Student: The target is an ACT domain-containing protein from unclassified candidate division KSB1.

Target sequence: MEKVQELFVILEDKPRALGELMKILSNNDVKILSIGVFVDSAKLIVNEPEETKKLLLSHNYAVEIRDVLKVQIDNSPKELAYITERIGHVGINISHAYGTTNARTNQLTLILDVADVKTALSLFS

Starting nanobody, numbered sequentially: EVQLVESGGGVVQPGGSLRLSCVASRIIVRLTMMAWYRQTPGNQRDWLATITSDGDTNYADSVKGRFTVSRDNAKNTVYLQMNSLRPEDTALYYCRDPDRGYWGQGTLVTVSS

In silico complex, binder last:
């Protein structure tokens, strides 16, 4: 479990909004490590967060960097339940979660948007 | 609980101006990305303007040059200055903390000739 930087990008809910964002990132060789796309936003883990923020601001995107949790665990409901129950027990809200699995290793990688990343990390150290 | 309370809406003639306010509680506006949206009946909420924690501002093309977002950190308040109003600006206006998903209750702006 580690703290990573996430770009939160407001997207208009219209056709081509995501494609336009991806084209800008591609034209500037931004490497996307993780992506979550929602109705009115994109959440990105990228290789150069501060430089990518400057790039997107120059293209009139509303963008903010925030700290989030990256969790890599066995793809098991028991592991996920343990982590989320511990965070909830201390009153830390999880506002968003997104992730992917690796079928070869049966690993789940999650990005968790939590209100207090520092306190949440301390629960598992 | 986080609360966002909009005010300043009303009826105005085309070409007129209004200033909307959003008073926040239980979040710190200086440290928070704050945004304005608007909605007409039967439609989704449209993003209009954002002020980031660093003070950068961004605008939708439909309002750029006419609307200005600002904040007063001492009052924990975000503003939307709306100039050169048009009938198509008639809507319910919301302020939002988009990171955490909080919405205000909205304030109605009516632009009528």

Every structure and binding outcome here comes from computation rather than measurement.

The first round is N58S/G101E. The binder's Asn58, in CDR2, hydrogen-bonds to the target's Tyr61 backbone and rests against Ala62, while Gly101 in CDR3 has no steady contact. Is this an upgrade?

Tutor: Yes, a predicted upgrade, and it becomes the template. Ser58 keeps the Ala62 contact without the hydrogen bond, and Glu101 finds no steady partner. The binder's framework Gln44 gains a hydrogen bond to the target's Asp13 backbone. Neither replacement can be credited alone.

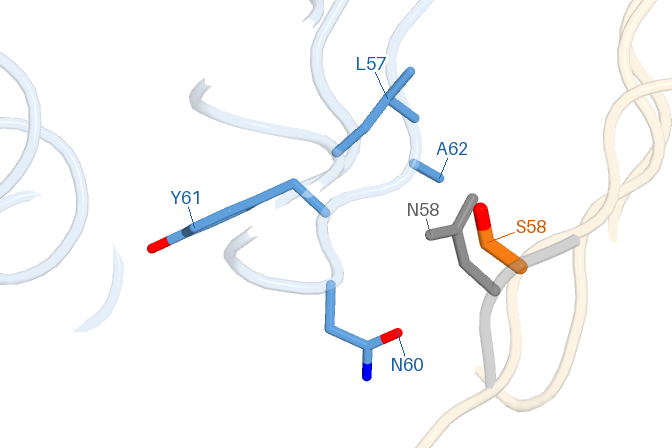
N58S beside the target's Leu57, Asn60, Tyr61 and Ala62, with the old side chain gray, the new one orange and target residues blue. Only one of the repeated predictions is pictured each time, with dashes for its possible hydrogen bonds; the text goes by what most predictions agree on, which may be fewer bonds.

Student: Pro98 in CDR3 lies against the target's Phe8 and Ile10. Does P98S make a better binder than the template?

Tutor: No, it is predicted to be a far poorer binder, with no reliable pose. Serine probably offers too little nonpolar surface for that patch and loosens a loop that proline holds rigid.

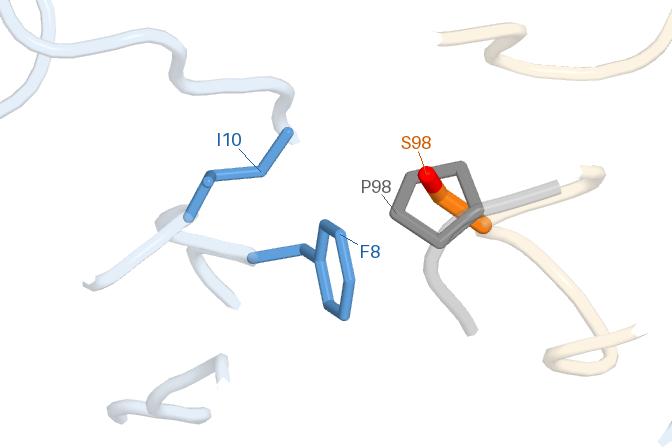
P98S overlaid on the template's pose, with the target's Phe8 and Ile10.

Student: Thr57 in CDR2 has no steady target contact. Would T57L change binding?

Tutor: Yes, the binder is predicted to bind more strongly, so Leu57 joins the template. It makes no steady contact either, so the contacts don't explain the gain.

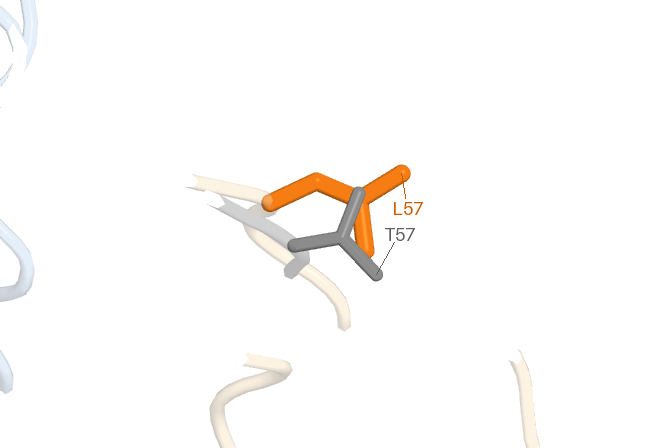
T57L, with no target residue near enough to draw.

Student: Thr52 in CDR2 sits against the target's Glu64. Does T52I improve affinity?

Tutor: No, predicted affinity drops sharply, and no convincing pose emerges. Isoleucine is bulkier and lacks the hydroxyl, so it may crowd a polar spot beside the glutamate.

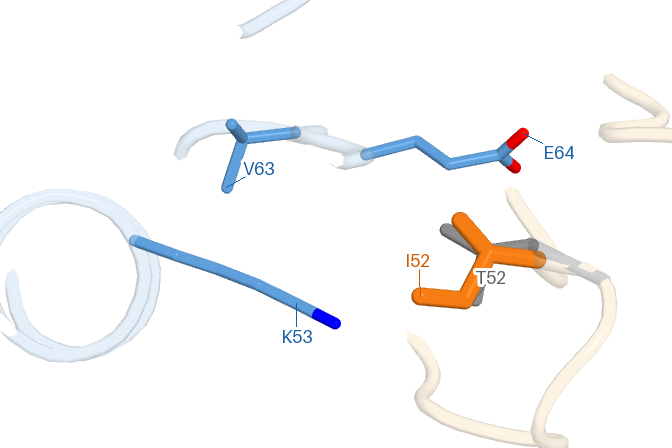
T52I near the target's Lys53, Val63 and Glu64.

Student: Back to Pro98, on the target's Phe8 and Ile10. How well does the binder bind after P98D?

Tutor: Probably far less well, and the model cannot place it with confidence. Burying a carboxylate against hydrophobic side chains is likely costly, as is losing proline's rigidity.

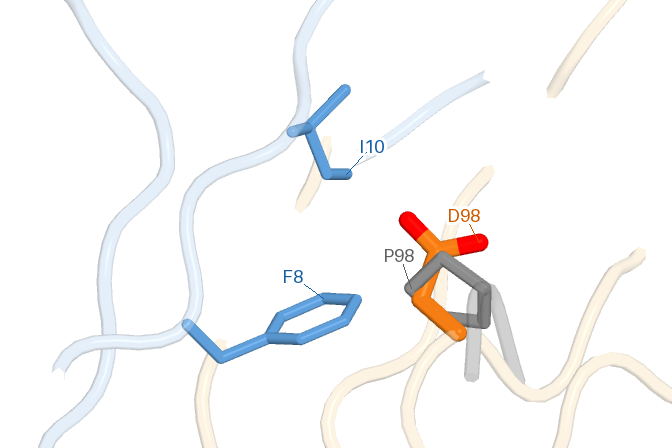
P98D superimposed on the template's pose, beside the target's Phe8 and Ile10.

Student: The binder's Thr50 touches the target's Ile10 and Ala62, and its Tyr59 makes a backbone hydrogen bond to Asn60. Is T50S/Y59F an upgrade?

Tutor: No, more of a sidegrade in the predictions, so the template stays. Both new residues only graze those partners, while the binder's Lys64 gains a hydrogen bond to Asn60, which may compensate.

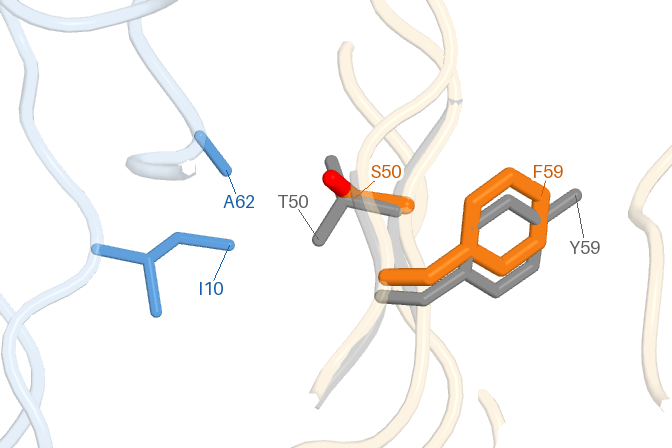
T50S/Y59F, with the target's Ile10 and Ala62.

Student: Asp99 in CDR3 touches the target's Phe8, forms salt bridges with Lys43 and Arg66, hydrogen-bonds to His96 and sits near the like-charged Asp113. Does D99I give a better binder?

Tutor: Yes, a better one by prediction, and it is the new template. Ile99 nestles against Phe8, Glu64 and Arg66. Elsewhere, the binder's Gln44 now leans on Asp13, its Asp46 is no longer near the like-charged Glu12, and its Asp56 loses a salt bridge to Lys53. Nonpolar packing and reduced repulsion seem to outweigh the lost salt bridges, which are often worth little when exposed to water.

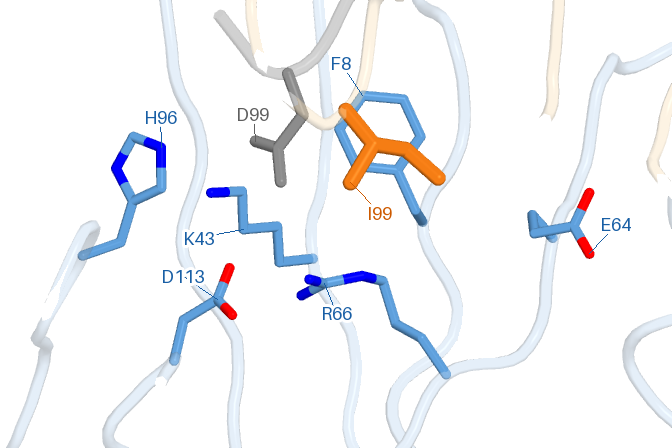
D99I among the target's Phe8, Lys43, Glu64, Arg66, His96 and Asp113.

Student: Asp54 in CDR2 forms a salt bridge with the target's Lys53. Would D54E bind any differently?

Tutor: No, essentially no differently in the model, so Asp54 stays. Glutamate keeps the bridge, and the flexible lysine can presumably accommodate either length.

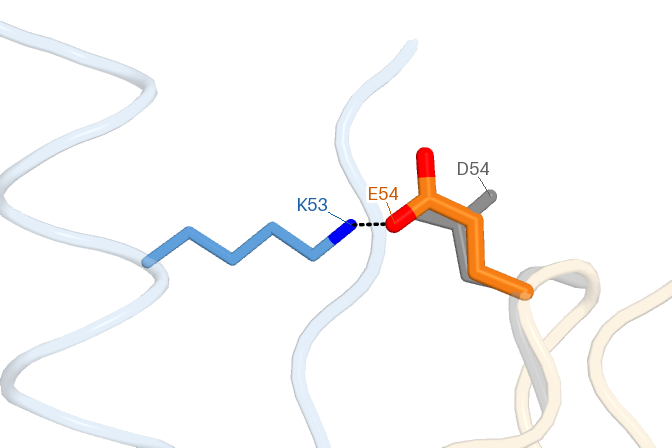
D54E beside the target's Lys53.

Student: Thr32 in CDR1 has no steady contact, and Asp56 in CDR2 rests on the target's Leu57. Does T32S/D56E improve affinity?

Tutor: No, predicted affinity is steady, and neither is kept. Ser32 has no lasting partner and Glu56 still rests on Leu57, so these conservative replacements appear to change little.

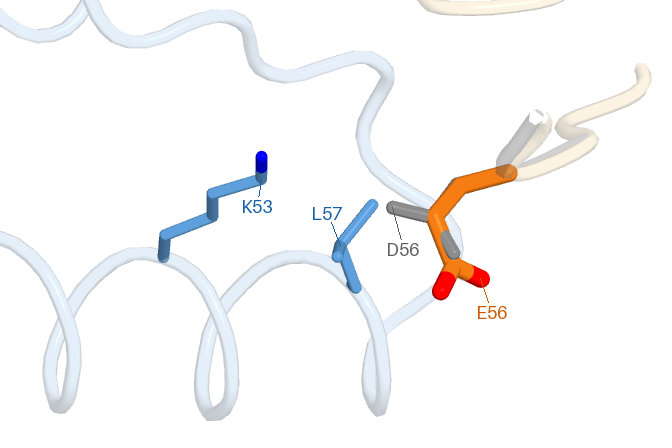
D56E near the target's Lys53 and Leu57.

Student: In the template, Ser58 now hydrogen-bonds to the target's Tyr61 backbone and touches Ala62. Arg96 in CDR3 forms a salt bridge with the target's Asp40. How does binding look after S58D/R96E?

Tutor: Probably far weaker, with no trustworthy pose. Glu96 would face a like charge at Asp40, and Asp58 would press a charge against the target's backbone. This round cannot separate the two effects.

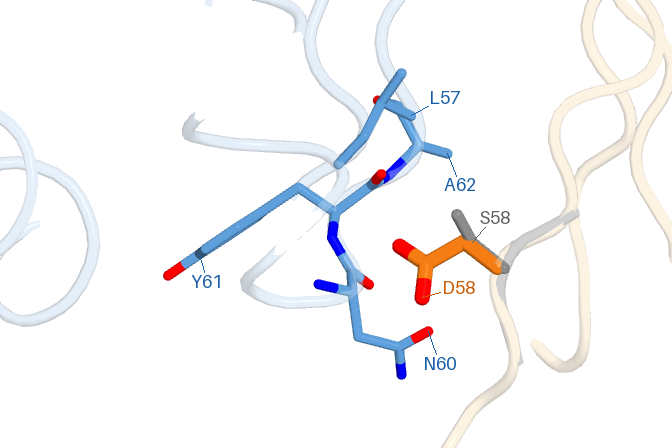
S58D laid over the template's pose, with the target's Leu57, Asn60, Tyr61 and Ala62.

Student: Is P98M, replacing the proline on the target's Phe8 and Ile10, an upgrade?

Tutor: No, a large predicted downgrade. Met98 still contacts both, but the binder's Ile99 loses touch with Glu64. Since polar, charged and hydrophobic replacements all fare badly, proline's compact shape and hold on the loop probably matter beyond its hydrophobicity.

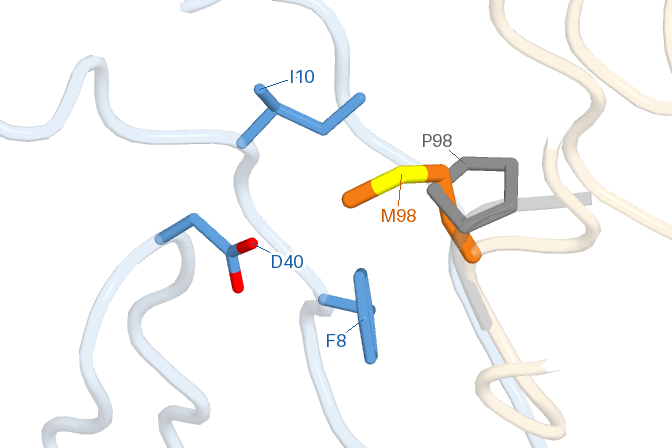
P98M with the target's Phe8, Ile10 and Asp40.

Student: Does S58D alone, replacing the serine that meets the target's Tyr61 backbone and Ala62, make a better binder?

Tutor: No, a far poorer one by prediction, again without a dependable pose. Asparagine is similar in size and is accommodated in the starting design, so charge is the likely problem: aspartate cannot donate a hydrogen bond to a backbone carbonyl and may be repelled by one. This replacement suffices for a large loss, leaving the effect of R96E unknown.

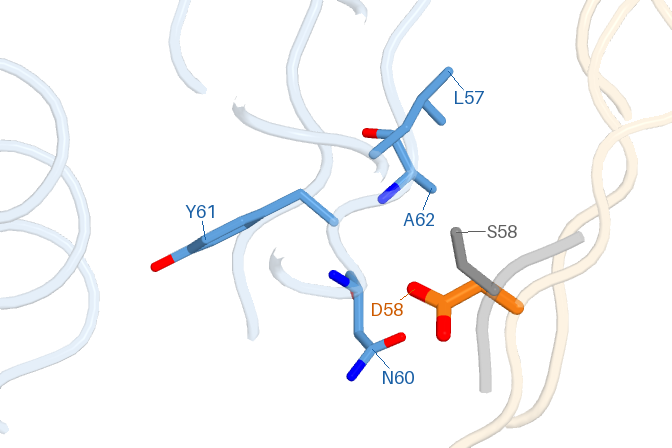
S58D beside the target's Leu57, Asn60, Tyr61 and Ala62.

Student: Would T32S alone, at that CDR1 position without steady contacts, change binding?

Tutor: No, predicted binding is essentially the same, and Thr32 stays. Ser32 makes no steady contact, so the missing methyl probably matters little. The binder's Gln44 gains a hydrogen bond to Asp13 without evident benefit.

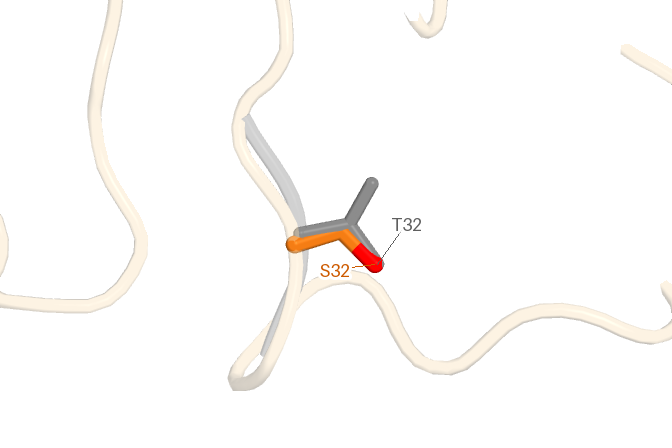
T32S, with no target residue close enough to show.

Student: Leu31 in CDR1 has no steady contact, while Asp56 lies on the target's Leu57. Does L31K/D56E improve affinity?

Tutor: No, computed affinity holds steady, so the template stands. Lys31 finds no partner and Glu56 keeps the Leu57 contact, which suggests both positions have some latitude.

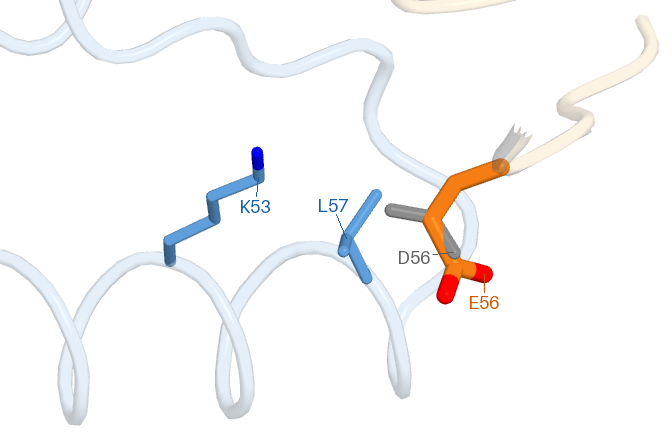
D56E with the target's Lys53 and Leu57.

Student: The template's Glu101 now hydrogen-bonds to the target's His96. How well does it bind after E101H?

Tutor: Probably about as well as before, and Glu101 stays. His101 has no steady contact, so that hydrogen bond seems to contribute little.

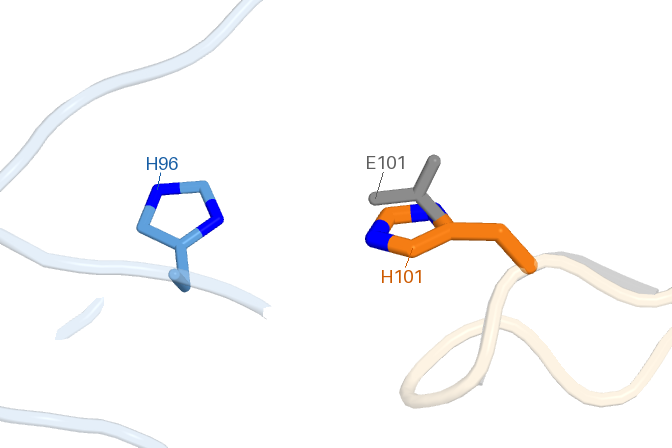
E101H near the target's His96.

Student: Ile99 packs against the target's Phe8, Glu64 and Arg66. Is I99G an upgrade?

Tutor: No, a steep predicted downgrade. Gly99 only brushes Phe8, Arg66 and His96, and the binder's Tyr59 loses its backbone hydrogen bond to Asn60. Glycine likely leaves a gap and slackens CDR3, offering neither isoleucine's packing nor aspartate's salt bridges.

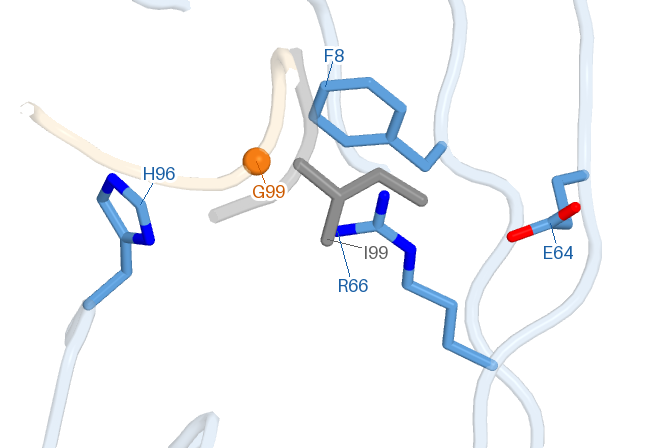
I99G among the target's Phe8, Glu64, Arg66 and His96.

Student: Which design is best overall?

Tutor: The one carrying T57L/N58S/D99I/G101E. It is predicted to bind far better than the start, with moderate confidence in the modelled interface.

Final sequence: EVQLVESGGGVVQPGGSLRLSCVASRIIVRLTMMAWYRQTPGNQRDWLATITSDGDLSYADSVKGRFTVSRDNAKNTVYLQMNSLRPEDTALYYCRDPIREYWGQGTLVTVSS

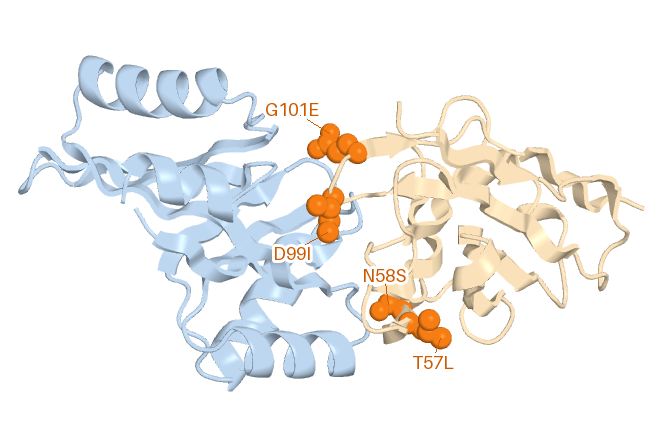
The final complex, with the target pale blue, the binder pale orange and side chains differing from the start as orange spheres.

Student: What does this target want from a binder?

Tutor: The predictions favor nonpolar cover for its strand residues Phe8 and Ile10, supplied by the binder's Met33, Trp47, Pro98 and Ile99. Position 98 does best with proline, and 99 with a substantial hydrophobic side chain.

Around that patch, they favor a small neutral hydrogen-bonding residue at 58 for the target's Tyr61 backbone, threonine over isoleucine at 52, and either acid at 54 for Lys53. Leucine is preferred at 57, for unclear reasons. The best design also retains Ser53 bonding to the target's Glu64 and Arg96 pairing with Asp40, though neither is tested alone.

Binder positions 31, 32, 50, 56, 59 and 101 appear to tolerate the replacements tried. The predictions argue against replacing Pro98, or placing aspartate at 58, isoleucine at 52 or glycine at 99.